Biochemist: The target is a glutathione S-transferase from Mesangiospermae.

Target sequence: MASVKLIGNRPSPFVNRVQIALNLKSVDYDFLEETFGSKSELLLKSNPVHKKIPVLIHNDKSICESLIIVQYIDEVWASSPSILPSDPYDRAIARFWGAYIDDKCFPLLGALRTAQGEQEKLAAVDQLVEMLVLLEEAAVELYDVKLLDEAKTPGLVGWAERGSVRMMQ

Starting minibinder sequence: DDDDDDDFDFSPSERLVLKLIAGGFVIALFSGNKDALKSFFKLLKELIKKVIKSSPDALKKKLQKKAEKTDNKKLKEFIKAILS

The predicted pose of the binder on its target:
Amino acid sequence: MASVKLIGNRPSPFVNRVQIALNLKSVDYDFLEETFGSKSELLLKSNPVHKKIPVLIHNDKSICESLIIVQYIDEVWASSPSILPSDPYDRAIARFWGAYIDDKCFPLLGALRTAQGEQEKLAAVDQLVEMLVLLEEAAVELYDVKLLDEAKTPGLVGWAERGSVRMMQ
Amino acid sequence: DDDDDDDFDFSPSERLVLKLIAGGFVIALFSGNKDALKSFFKLLKELIKKVIKSSPDALKKKLQKKAEKTDNKKLKEFIKAILS
């Protein structure tokens, strides 16, 4: 019996991270959808400190914060393909870049979406270009990945769709 | 978190893909999934090219100057790709 539930909403990139992790581990779960603008009693009970999604409920215990949840999933379903690297240094560096993305990339993407003038858009795009080059350099250093070589669009579509296929309309 | 109408002239499916890239990219980076990383980064580049194409020439000129001045080969190549 699956005793895995995920409190979330489908547009959230943070909820999407958890869904991808569960799908990579082939873990079945019940999706408990929250409505924008109102927080259910279950959410408030399950994450009383931050009152935010996502929340993973595993065997009636709540785990909060998307990257913490991903690491929890990786540890609980350890026999499946690993999500984080096993080497402690690589693991620390992967976690560093995860934090960088949340601290820097997500706010900048938000700024692009809400930019109301040419100057705001110009600044946001300029910063985003520099950040993407940094992320490319990090990927090369960590995994020897050449992100600028060739396109493999079918792989991207499959991976993204597997994480959200059941939620696409 | 975000289901708003954006001014980037993206279709609903493109906006969904953007949200998945912004969320899923971290998982690809964690796992060292090279094919997923290549695919996510290429899609981000295509989205930036679309944003630049719809932007004033001042942005394109600023990026061209940045590419000409930098000693960072990867930055130079990235900018050239998104301006092409």

Structural biologist: All structures and effects on binding discussed here are computed predictions, untested by experiment.

Biochemist: What does S55Q do to the starting binder?

Structural biologist: It ranks higher and becomes our reference, the design on which we build and against which we compare. The binder's Ser55 lies in a loop and has no lasting contact with the target, whereas the longer glutamine reaches target Lys121, resting against it and forming a hydrogen bond. That reach may explain the gain, although the binder also shifts and contacts change elsewhere.

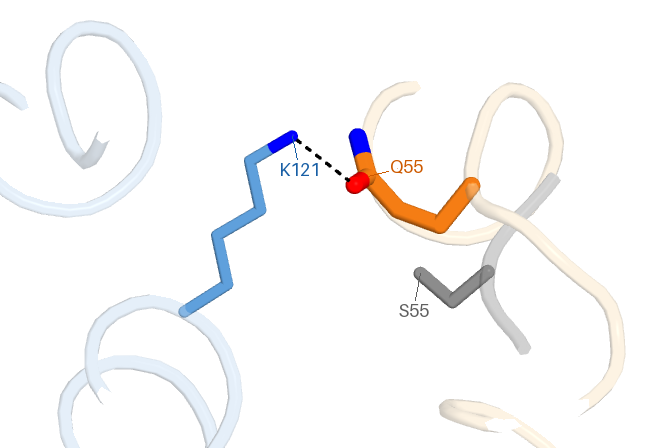
S55Q beside target Lys121, with the old side chain in gray, the new one in orange and the target in blue. Only one of the repeated predictions is pictured each time, with dashes for its possible hydrogen bonds; only those that persist from model to model count as bonds in the text.

Biochemist: How about G23D+L59W+E77I?

Structural biologist: That variant ranks far lower, so the reference stands. In the reference, binder Gly23 in helix 2 grazes target Pro13, Asn16, Arg17 and Ile20. Binder Leu59 meets target Glu118 and Leu122, while binder Glu77 touches target Leu148. The variant cannot be placed reliably on the target, leaving no new contacts to interpret. Aspartate might crowd the space around the glycine, or tryptophan might be too bulky, but no single mutation can be blamed.

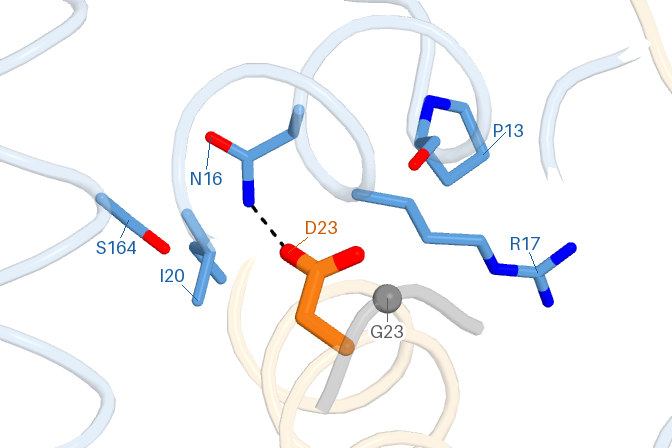
G23D with target Pro13, Asn16, Arg17, Ile20 and Ser164.

Biochemist: What happens with F40Y, in helix 3?

Structural biologist: It is favored by the calculation and joins the reference. Either ring lies against target Leu156 and Trp159, and the added hydroxyl shows no hydrogen bond to the target. Nearby, binder Asn33 gains contact with target Trp159, and binder Asp35 and Ser39 with target Pro154, so the benefit may come from how this stretch settles.

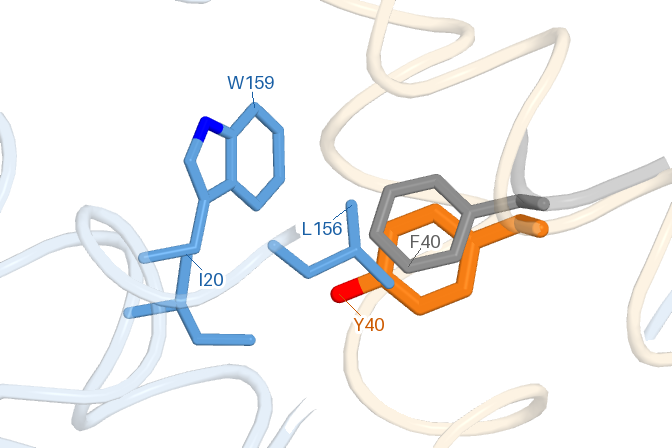
F40Y with target Ile20, Leu156 and Trp159.

Biochemist: And L18K+L29H+K34R?

Structural biologist: The predicted effect is strongly negative, and none is kept. In helix 2, binder Lys18 retains leucine's contact with target Phe106 and adds Pro13 and Leu109. Binder His29 still meets target Trp97 and keeps its backbone hydrogen bond to Tyr143. In helix 3, binder Arg34 holds on to target Tyr143 but loses Val145. Placing charged or polar groups where leucines met hydrophobic surface could be costly even when contacts survive, though these mutations are not separated.

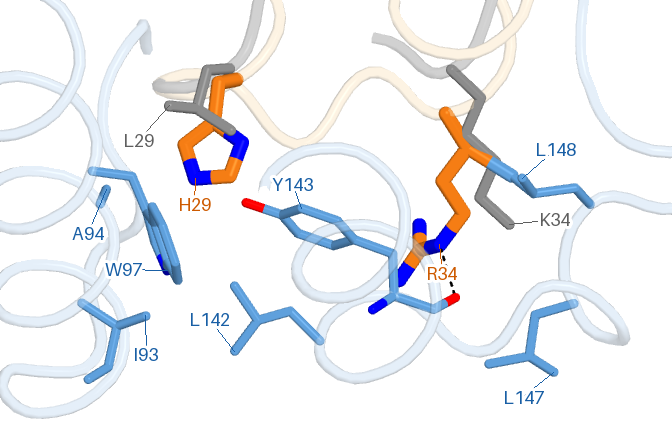
L29H+K34R with nearby target residues, including Trp97, Leu142 and Tyr143.

Biochemist: Where does K19E+V26L+F30W land?

Structural biologist: It ranks higher, and all three helix 2 mutations enter the reference. Binder Trp30 keeps phenylalanine's site among target Leu67, Val70, Ile83, Leu84, Ala94 and Arg95, and also reaches Gln71. Its ring NH, which phenylalanine lacks, allows a hydrogen bond to the backbone of target Ala94. Binder Leu26 retains target Leu67, Gly98 and Ile101 but leaves Arg17. Binder Glu19 stays by target Pro13 and trades Pro11 for Phe106. The tryptophan looks well suited, but the pose moves too, and the credit belongs to the set.

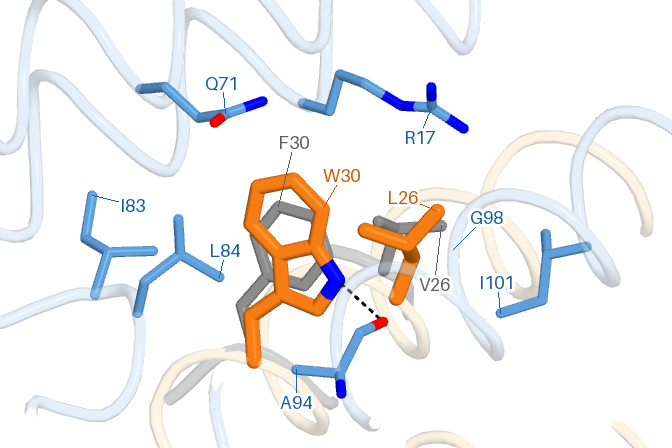
V26L+F30W with target Arg17, Gln71, Ile83, Leu84, Ala94, Gly98 and Ile101.

Biochemist: What about K42N, in helix 3?

Structural biologist: The ranking is essentially unchanged, and the reference keeps lysine. Binder Lys42 leans on target Thr153, which the shorter asparagine only brushes. That contact apparently contributes little.

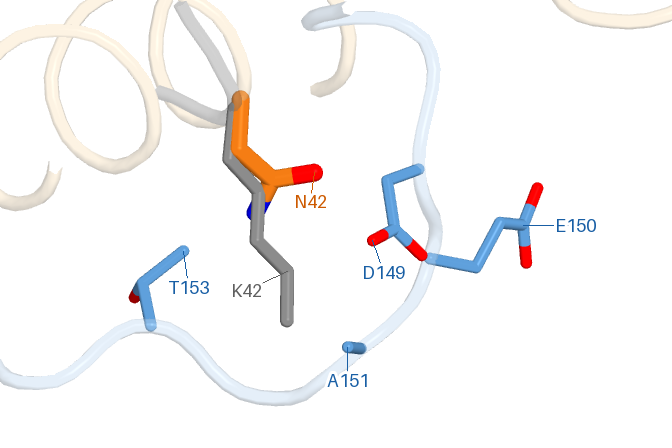
K42N with target Asp149, Glu150, Ala151 and Thr153.

Biochemist: How does L16T fare?

Structural biologist: It is predicted to be harmless, but brings no gain and is not adopted. At this helix 2 position, both leucine and threonine touch target Pro11 and Met167, suggesting that a smaller, more polar side chain suffices.

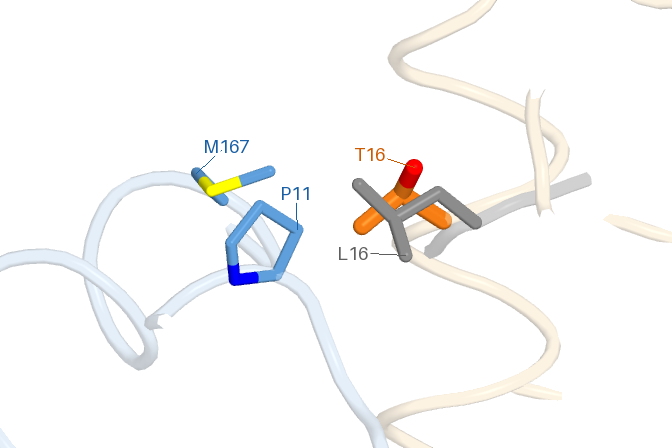
L16T with target Pro11 and Met167.

Biochemist: And S31T, at the end of that helix?

Structural biologist: It ranks about level, so serine stays. Both residues sit against target Ile83 and share a main-chain hydrogen bond with it. A bond between backbones needs no particular side chain, which may be why the extra methyl matters little.

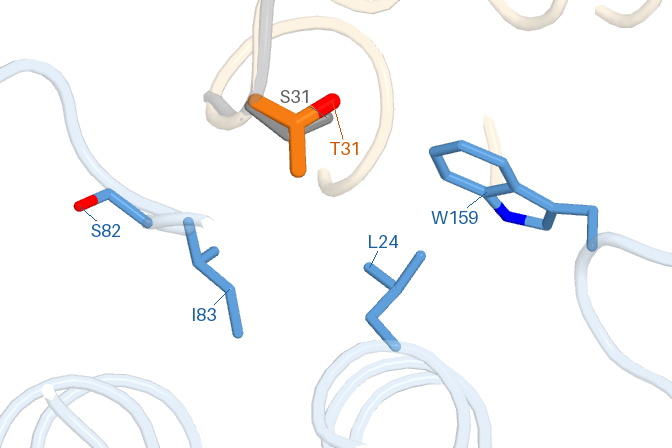
S31T with target Leu24, Ser82, Ile83 and Trp159.

Biochemist: What comes of S31K+Y40F+E77D?

Structural biologist: The calculation strongly disfavors it, and the reference is unchanged. Binder Lys31 preserves the backbone bond to target Ile83, touches Leu24 and bonds to the backbone of Ser82. However, the binder moves: its position 40 loses steady contact with target Leu156, Trp159 and Met168, and its position 77 with target Leu148. Undoing the favorable F40Y plausibly contributes, but phenylalanine touched that patch in earlier designs, so the other mutations may share responsibility.

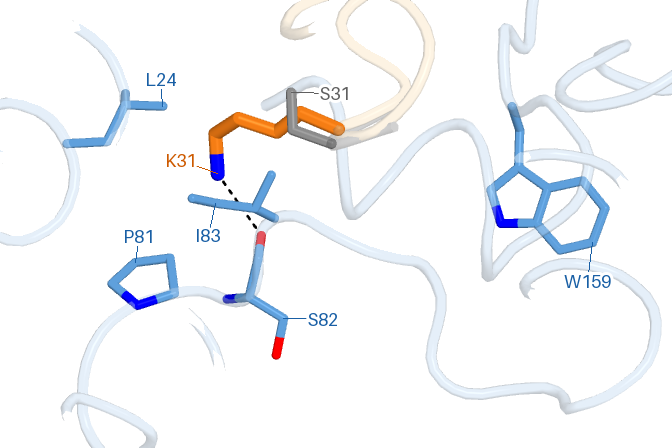
S31K with target Leu24, Pro81, Ser82, Ile83 and Trp159.

Biochemist: What does L59I do, in helix 4?

Structural biologist: It is predicted to be helpful and is carried forward. Binder Leu59 contacts target Lys121 and Leu122, and isoleucine extends that to Glu118 and Val125. The two side chains are the same size, but isoleucine branches closer to the backbone, a shape that seems to fit successive turns of this target helix better.

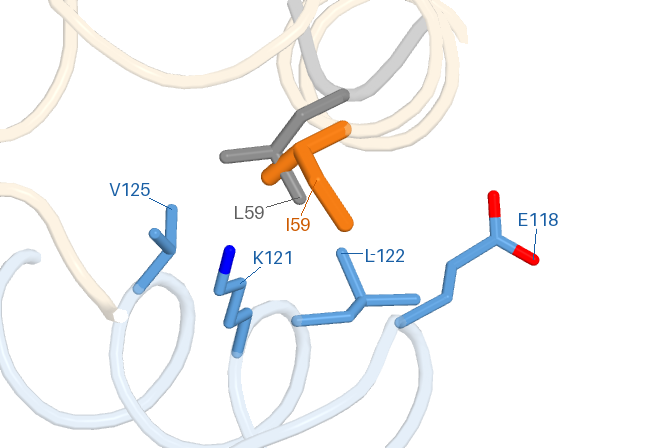
L59I with target Glu118, Lys121, Leu122 and Val125.

Biochemist: And K66R, further along helix 4?

Structural biologist: The predicted effect is neutral, so lysine remains. Binder Lys66 already forms salt bridges with target Asp126 and Glu130. Arginine keeps them and lies more closely against Glu130, but either positive side chain appears to satisfy this acidic patch.

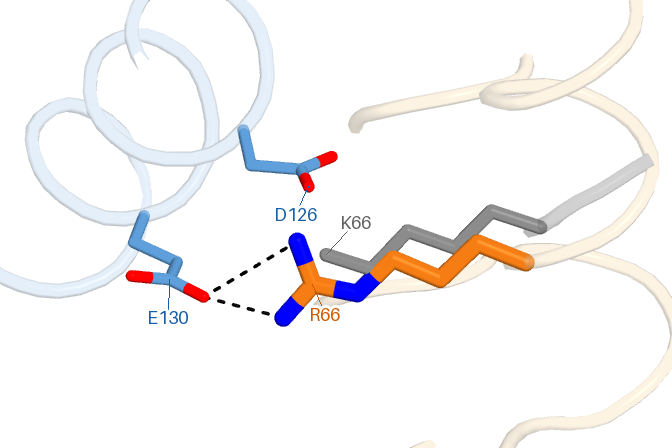
K66R with target Asp126 and Glu130.

Biochemist: What does L16T do now that the binder carries Ile59?

Structural biologist: Again it ranks about the same and is left out. This time threonine keeps target Pro11 but loses Met167, and binder Asp7 and Phe8 also give up some contacts. The ranking seems fairly insensitive to those losses.

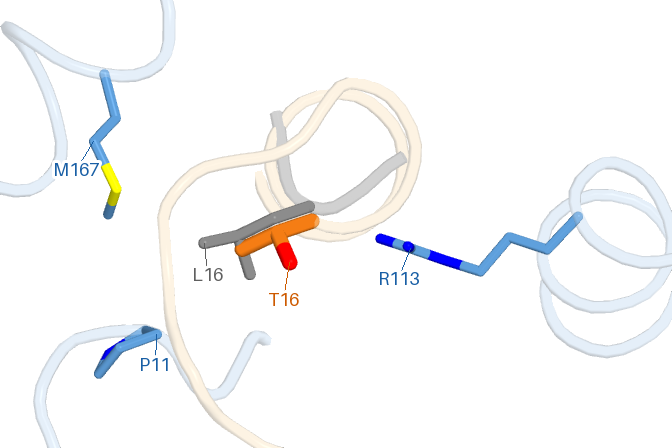
L16T with target Pro11, Arg113 and Met167.

Biochemist: How about F41Y, in helix 3?

Structural biologist: This variant ranks lower, so phenylalanine is retained. Both rings contact target Leu132, Glu136 and Leu147, and tyrosine adds a hydrogen bond to the backbone of Leu132. That bond may not repay the cost of taking a hydroxyl out of water. Contacts also disappear elsewhere, including binder Val17 with target Met167. The substitution favored at neighboring position 40 thus does not transfer here.

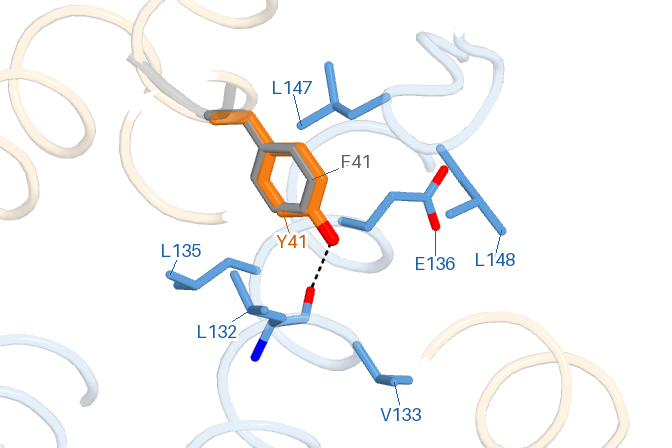
F41Y with nearby target residues, including Leu132, Glu136 and Leu147.

Biochemist: What happens with L26V, which restores the starting residue?

Structural biologist: It is predicted to be harmful, and leucine stays. Valine keeps target Leu67, Gly98 and Ile101 and regains Arg17, but binder Leu16, Val17 and Leu20 lose contacts with target Met167 or Met168. The larger leucine may fill the site better and help position helix 2. This variant isolates one member of the earlier trio, supporting Leu26 in its own right.

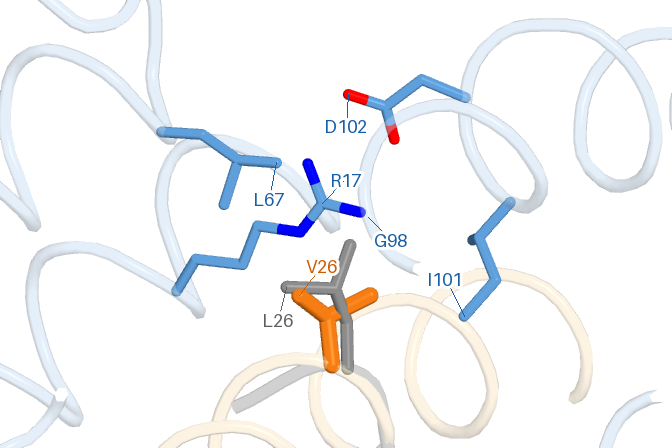
L26V with target Arg17, Leu67, Gly98, Ile101 and Asp102.

Biochemist: And I79Y, in helix 5?

Structural biologist: The calculation has no clear preference, so the reference holds. Binder Ile79 only skims target Val129, whereas tyrosine rests against Val129 and Asp126 and hydrogen-bonds to the latter. Meanwhile, binder Ile59 loses target Leu122 and Val125, so gains and losses may cancel.

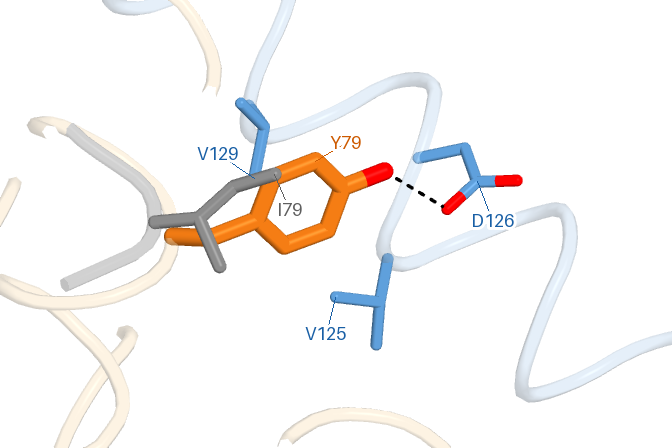
I79Y with target Val125, Asp126 and Val129.

Biochemist: Which design ranks highest overall?

Structural biologist: The one carrying K19E+V26L+F30W+F40Y+S55Q+L59I. It ranks far above the start, and its interface is predicted with confidence.

Its sequence is: DDDDDDDFDFSPSERLVLELIAGGFLIALWSGNKDALKSYFKLLKELIKKVIKSQPDAIKKKLQKKAEKTDNKKLKEFIKAILS

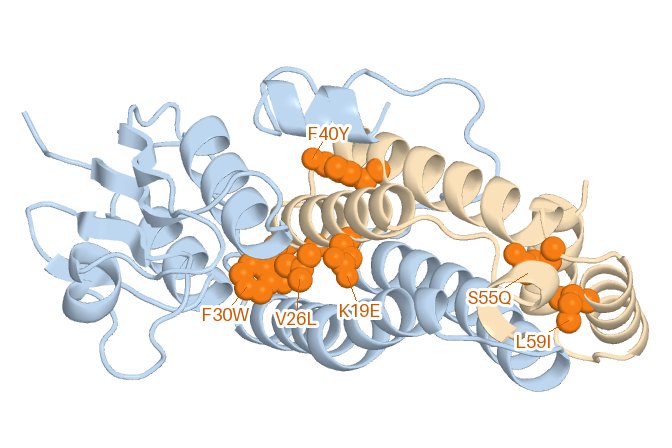
The final complex, with the target in pale blue, the binder in pale orange and side chains that differ from the start as orange spheres.

Biochemist: So what does this target want from a binder?

Structural biologist: The predictions favor a broad hydrophobic face with carefully placed polar groups. On binder helix 2, that means leucine at 26 against target Leu67 and Ile101, and a large aromatic at 30 near target Ile83 and Ala94, although tryptophan's advantage there is never isolated. On helix 3, they favor tyrosine at 40 against target Leu156 and Trp159, but phenylalanine at 41 against target Leu132 and Leu147. On helix 4, isoleucine suits position 59, and either lysine or arginine at 66 pairs with target Asp126 and Glu130. Binder Gln55 is favored when introduced, though it has no steady contact in the final model.

Binder positions 16, 31, 42 and 79 tolerate the single mutations tried, without benefit. The predictions argue against shrinking Leu26 or adding a hydroxyl to Phe41. More tentatively, since the evidence comes from combined mutations, they discourage crowding the binder's Gly23 site or making its Leu18 and Leu29 polar.